User: The target is large ribosomal subunit protein eL22 from Schizosaccharomyces pombe: MVKKNTKVSNKYIIDATAAVNDKIFDVAAFEKYLIDRIKVDGKTGNLGSSVVVSREGSSKIAVIAHIDFSGRYLKYLTKKFLKKHSLRDWLRVVSTKKGVYELRYYNVVVGNDEEEQ

The starting design is a 65-residue minibinder: DEYEERLDEAAEELLNAMDENELFRQVIAMFRSKGIAEGTEKGERKYFRKNKRKMVRFYAMLKRQ

A model of the two together, with the target as the first chain:
């Protein structure tokens, strides 16, 4: 496995297209949330050049990490943002491929024909 | 948070103003259009009965946007 810093090996995408189209998800607010809440060396507000958060199109956020930064951590922060904005019951964070996460609606009322057993 | 309070108020207004069957039909139609609801009406009604307030609140969020 090559070192992360020989190329951008920790690029993550959060695709919020569905929620943005329904006008329930504020990408700018999410971008600011990530900038404010991502910890580097145990401190928030300490991104510097180590982690870059940017818009990718109108409905996606890119996170480029030049330090040890897990997709799990990004997923955790995304879920916290969704909870803060009362969206967590309805949106899930799904890994669609390596480094790409999509905000999808839950199929919570799915094919449950059986009565309470 | 003023936005969250207004959503709670909107949900309460819908719950108080509308017949439950009528509210169910409107909420579930919206949820089906988004892929949140799928399956039989029986299953959808069971879920709605147990989760009515939060579903109506989200319906209000979607409708007002």
């Amino acid at each position: 496995m090559v070192k992360k810093n020989t190329k951008v090996s920790n690029k993550y995408i959060i695709d919020a297209t569905a929620a943005v189209n329904d006008k329930i998800f504020d990408v700018a607010a999410f971008e600011k949330y990530l900038i404010d809440r991502i910890k580097v060396d145990g401190k928030t507000g300490n991104l510097g050049s180590s982690v870059v958060v940017s818009r990718e199109g109108s409905s996606k956020i890119a996170v480029i990490a030049h330090i040890d930064f897990s997709g799990r951590y990004l997923k955790y922060l995304t879920k916290k943002f969704l909870k803060k904005h009362s969206l967590r019951d309805w949106l899930r964070v799904v890994s669609t491929k390596k480094g790409v996460y999509e905000l999808r609606y839950y199929n919570v009322v799915v094919g449950n024909d059986e009565e309470e057993q | 948070d003023e936005y969250e309070e207004r959503l709670d108020e909107a949900a309460e207004e819908l719950l108080n103003a509308m017949d439950e069957n009528e509210l169910f039909r409107q909420v579930i139609a919206m949820f089906r259009s988004k892929g949140i609801a799928e399956g039989t009406e029986k299953g959808e009604r069971k879920y709605f009965r147990k989760n009515k307030r939060k579903m109506v609140r989200f319906y209000a969020m979607l409708k007002r946007q």

How does it sit on the target?

Model: The binder's loop at Ile36 to Glu38 runs along target Val108 to Gly111, forming backbone hydrogen bonds. Binder Phe31, Ile36, Lys54, Met55 and Phe58 gather around target Trp90, and binder Lys34 forms a salt bridge with target Asp22. All structures and binding outcomes here are predicted rather than measured. Each mutant is compared with its parent, the best design so far.

User: Binder Phe31 rests on target Trp90, and Gly43 grazes target Asn112. Do Phe31Met and Gly43Leu make the binder stick better?

Model: No, predicted binding is slightly worse. Met31 still meets Trp90 and Leu43 reaches target Gly111, Asn112 and Glu116, but binder Phe58 leaves target Tyr105. Losing an aromatic ring or a flexible glycine could be responsible.

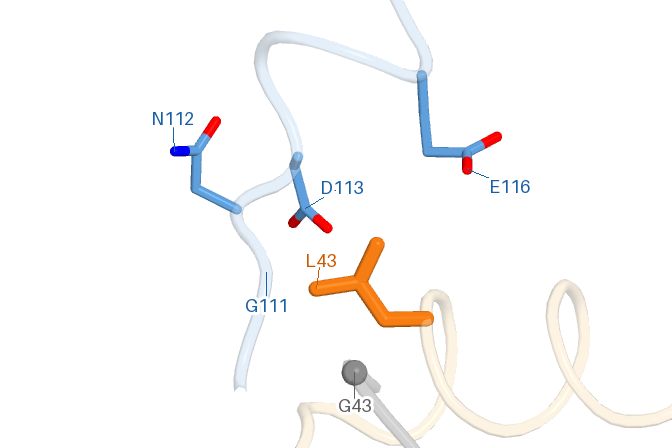
Gly43Leu, with the old residue gray and the new orange, beside target Gly111, Asn112, Asp113 and Glu116 in blue. These views use one predicted model apiece and draw its polar contacts as dashes; the text goes by what most predictions agree on, which may be fewer bonds.

User: Binder Glu44 touches target Val109, while Arg64 has no steady contact. Where does Glu44Lys with Arg64Ala land relative to the parent?

Model: Below it, as modelled. Lys44 keeps Val109, but binder Ile36 loses target Trp90 and Met61 loses target Leu87, so thinner hydrophobic packing may be the cost.

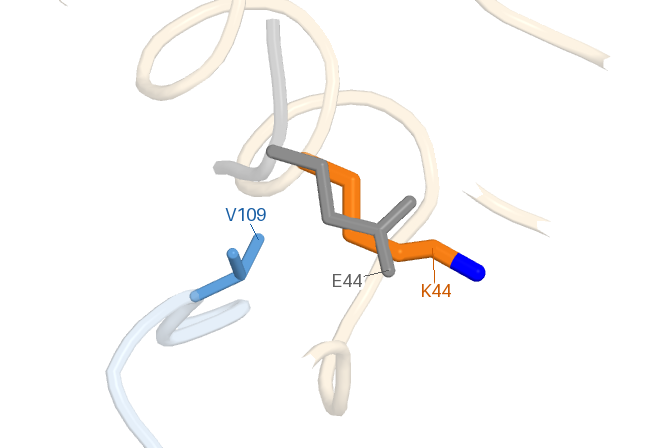
Glu44Lys beside target Val109.

User: Binder Asp19 has no steady contact, and Ala37 lies against target Val109. Is Asp19Pro with Ala37Ile predicted to be an improvement?

Model: Yes, a large one, and this becomes the parent. Ile37 contacts target Val108 and Val110, while binder Gly35 and Glu38 gain backbone hydrogen bonds to target Asn107 and Val108, respectively. Branched isoleucine suits an extended backbone and probably fits the valines well. Pro19 makes no contact but may stiffen its loop, so neither replacement earns sole credit.

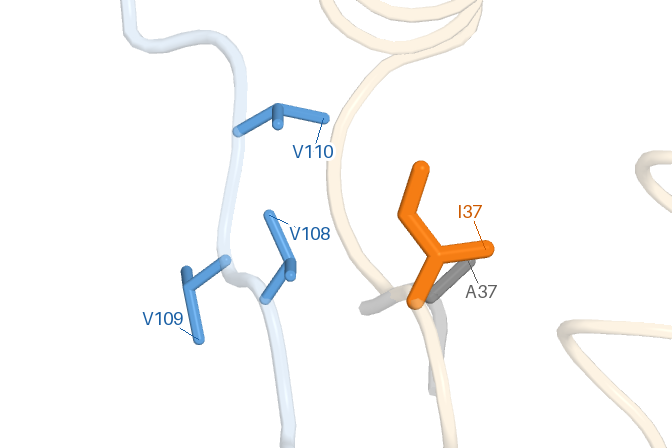
Ala37Ile beside target Val108, Val109 and Val110.

User: Binder Glu4 hydrogen-bonds to target Ser86, and Glu5 has no target partner. Do Glu4Met and Glu5Lys weaken binding?

Model: No, predicted binding looks unaffected, and the parent stays. Met4 rests against Ser86, while Lys5 remains free. Binder Arg57 also loses its bond to Ser86, suggesting these hydrogen bonds matter little.

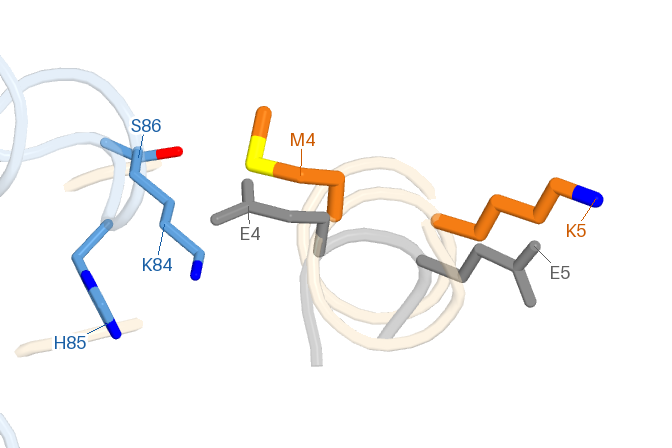
Glu4Met and Glu5Lys with target Lys84, His85 and Ser86.

User: Binder Ile37 touches target Val108 and Val110, whose backbones pair with Glu38. With Ile37Met and Glu38Met, does the binder hold on as well?

Model: No, it is expected to hold less well. Met38 keeps the backbone pairing, but Met37 touches only Val108, and binder Gly35 loses target Asn107. Flexible methionines may brace this loop less effectively.

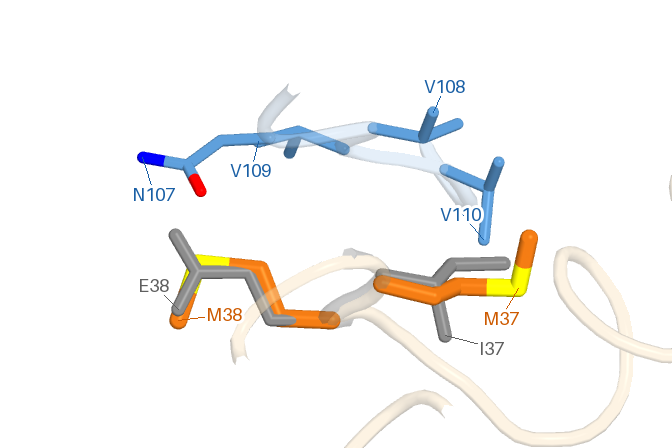
Ile37Met and Glu38Met along target Asn107 to Val110.

User: Binder Lys46 and Lys50 lack steady contacts. Is binding gained or reduced with Lys46Arg and Lys50Arg?

Model: Neither, by prediction, so the parent stays. Arg46 only brushes target Gly111 and Asn112, and Arg50 finds no partner. Keeping the same charges at the periphery probably changes little.

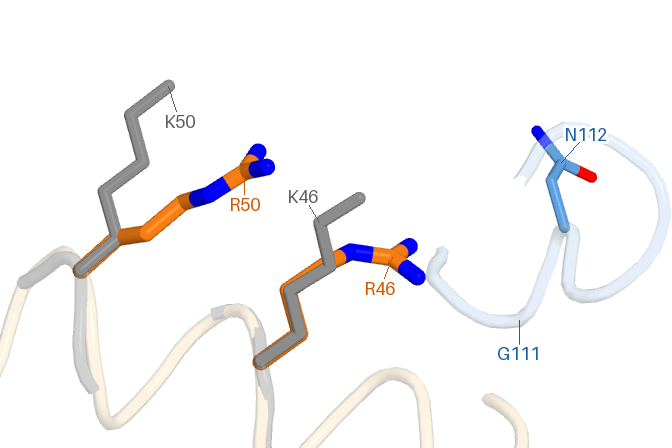
Lys46Arg and Lys50Arg with target Gly111 and Asn112.

User: Binder Glu4 and Arg57 bond to target Ser86, Glu44 touches target Val110, and Lys46 is free. Do Glu4Met, Glu44Gln, Lys46Arg and Arg57His improve binding?

Model: Yes, slightly, in the prediction, and all four carry forward. Gln44 keeps Val110, Met4 skims Ser86, Arg46 skims target Gly111, and His57 has no steady contact. Binder Glu38 gains a hydrogen bond to target Asn107, which may help, though no single replacement can be credited.

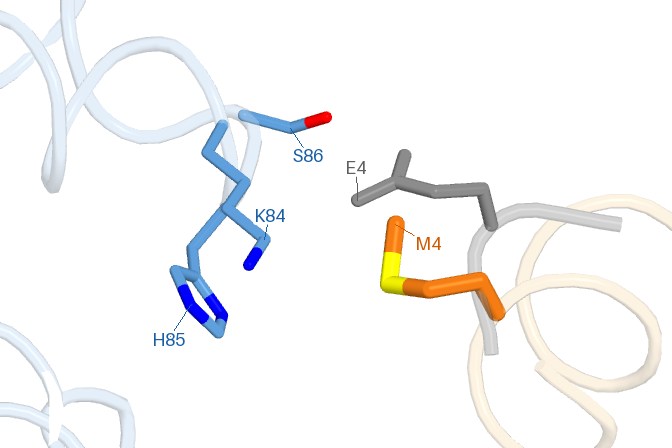
Glu4Met with target Lys84, His85 and Ser86.

User: Neither Met30 nor Lys50 of the binder engages the target. Where does Met30Thr with Lys50Arg land?

Model: On par with the parent, as computed, so it is not kept. Neither new side chain engages either. Binder Thr40 gains hydrogen bonds to target Asn112 while Lys34 leaves target Tyr105, perhaps an even trade.

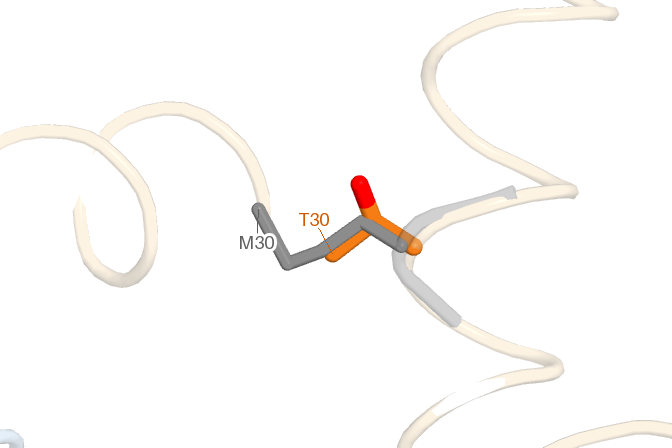
Met30Thr, with no target residue close enough to draw.

User: Binder Gln26, in the second helix, lacks a steady contact, like Lys50. Is Gln26Ala with Lys50Arg an improvement?

Model: No, the prediction is roughly equal, and the parent stays. Both positions remain off the interface, which probably explains their tolerance.

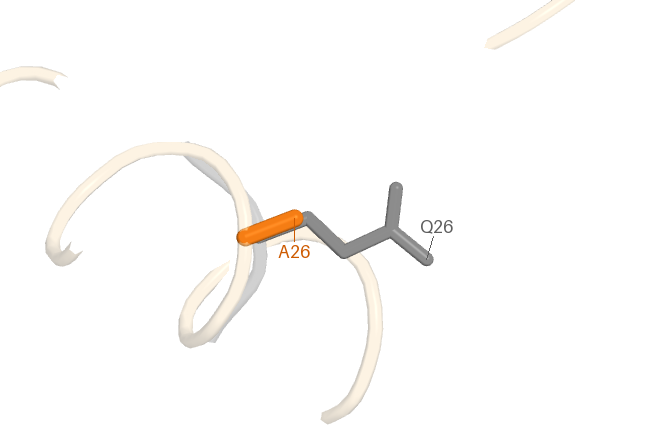
Gln26Ala, with no target residue near enough to show.

User: Binder Gly43 grazes target Val110 and Gly111, and Tyr47 lies on target Val108 and Val110. Do Gly43Lys and Tyr47Phe weaken binding?

Model: Yes, predicted binding drops. Lys43 meets target Val109 and Asp113, and Phe47 trades Val110 for Val109. The binder loop loses its bonds to target Asn107, suggesting that the paired segments shift unfavorably.

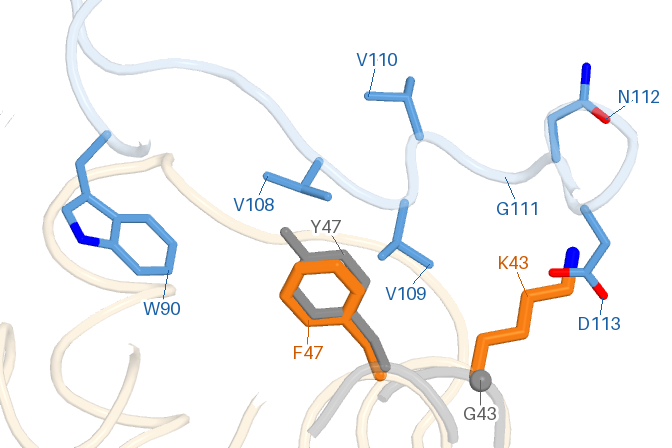
Gly43Lys and Tyr47Phe with target Trp90 and Val108 to Asp113.

User: Binder Met30 and Lys63 make no lasting contact. Does the Met30Ile, Lys63Met mutant hold on as well?

Model: Yes, just as well in the model, and the parent stays. Both new residues remain off the target. Binder Glu38 loses its bond to target Asn107, so that bond alone seems dispensable.

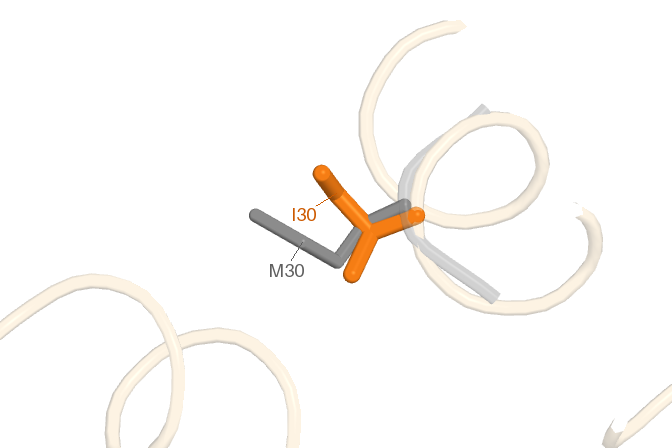
Met30Ile, with no target residue within drawing range.

User: Binder Thr40 pairs with the backbone of target Val110 and touches Gly111, while binder Lys54 meets target Asp89 and Trp90. Is binding gained or reduced with Thr40Val and Lys54Ile?

Model: Reduced, by prediction. Val40 keeps its contacts and adds target Asp113, while Ile54 keeps Trp90 but loses Asp89. Removing a positive charge beside that aspartate is a plausible cause, though the replacements are not separated.

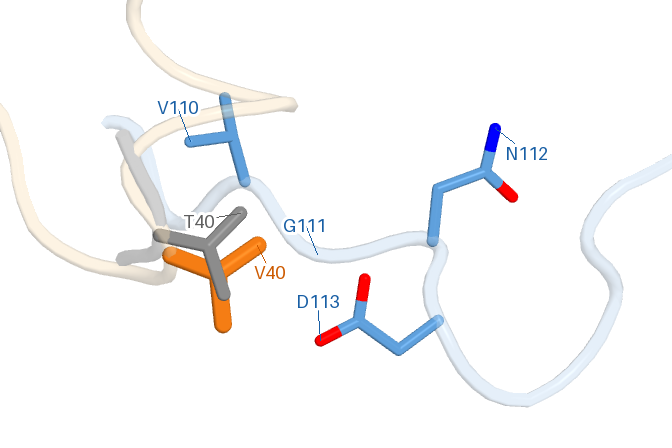
Thr40Val beside target Val110 to Asp113.

User: Binder Glu38 bonds to target Asn107, Val108 and Val110, and Gly39 brushes Val110. Do Glu38Gln and Gly39Ala make the binder stick better?

Model: No, predicted binding is far worse. Gln38 keeps the backbone pairing and Ala39 rests on Val110, but the loop's bonds to Asn107 disappear. Binder Ile36 also loses target Trp90, and Lys34 loses target Tyr105. The loop may need glycine's backbone freedom, glutamate's charge, or both.

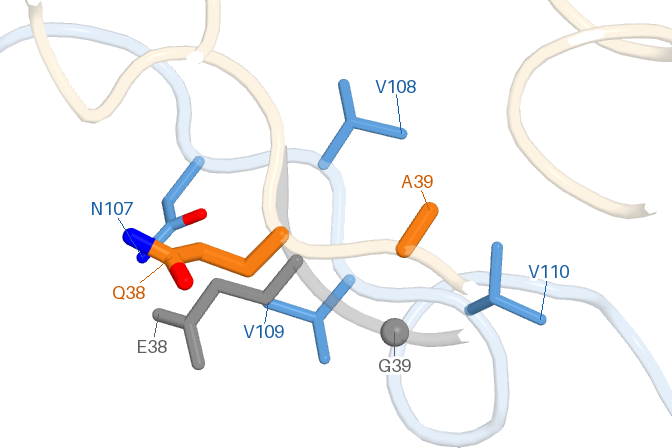
Glu38Gln and Gly39Ala along target Asn107 to Val110.

User: Binder Leu7, in the first helix, and Met30 have no steady target contacts. Where does Leu7Ile with Met30Thr land?

Model: Above the parent in the prediction, so both carry forward. Neither new residue engages the target, and the contacts do not explain the gain. Met30Thr is neutral alongside Lys50Arg, which hints at Ile7 without isolating it.

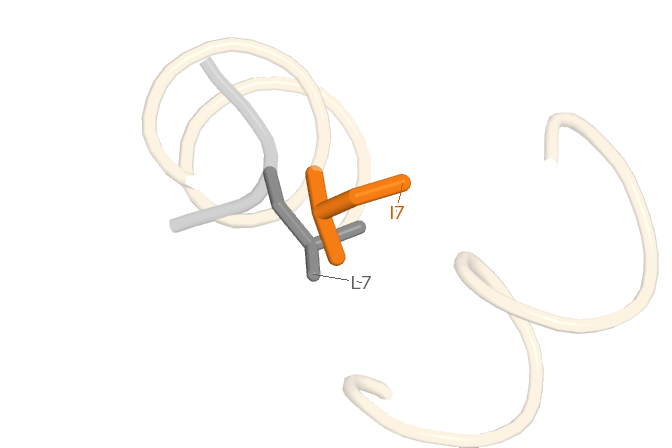
Leu7Ile, with no target residue close enough to show.

User: Binder Arg46 has no steady partner, while Gln65 touches target Lys23 and bonds to its backbone. Is Arg46Tyr with Gln65Asp an improvement?

Model: No, it is computed to be roughly equal, and the parent stays. Tyr46 lies along target Glu115 to Gln117 and bonds to their backbone, while Asp65 loses Lys23. These changes may cancel, or contacts with the target's tail may be worth little.

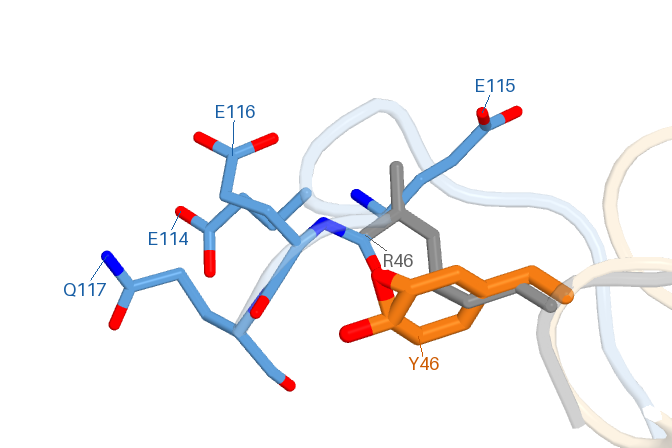
Arg46Tyr beside target Glu114 to Gln117.

User: Which design is best overall, and what does this target want?

Model: The best carries Glu4Met, Leu7Ile, Asp19Pro, Met30Thr, Ala37Ile, Glu44Gln, Lys46Arg and Arg57His. It is predicted to bind far better than the start, with a confidently modelled interface.

Its sequence is: DEYMERIDEAAEELLNAMPENELFRQVIATFRSKGIIEGTEKGQRRYFRKNKRKMVHFYAMLKRQ

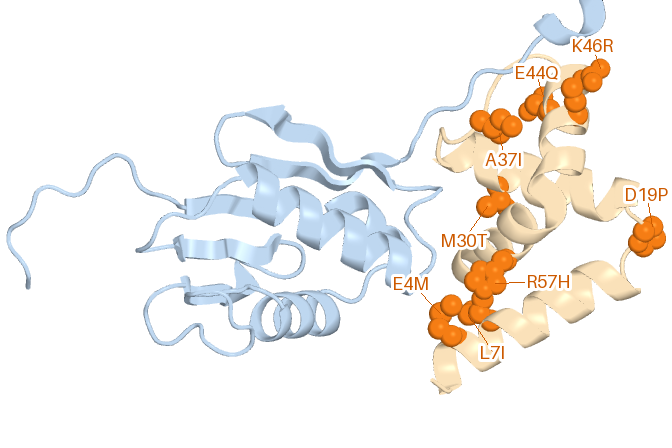
The final complex, with the target pale blue, the binder pale orange and side chains that differ from the start as orange spheres.

The predictions favor a binder loop, Gly35 to Thr40, whose backbone pairs with target Asn107 to Val110. They favor a branched hydrophobic residue at binder position 37, seen together with Pro19, with Gln44 and Tyr47 also covering the target's valines.

They also favor a hydrophobic cluster: binder Phe31, Ile36, Met55 and Phe58 around target Trp90, with Met61 on target Leu87 and Leu62 on target Ile24. At its edges, positively charged binder Lys34 and Lys54 pair with target Asp22 and Asp89.

The changes to avoid, each seen only in combination, are replacing binder Glu38, Gly39 or Gly43, and placing methionine at 31 or 37, lysine at 44, phenylalanine at 47 or isoleucine at 54. Binder positions 26, 30, 46 and 50 look tolerant, and extra contacts with the target's acidic tail bring no clear predicted gain.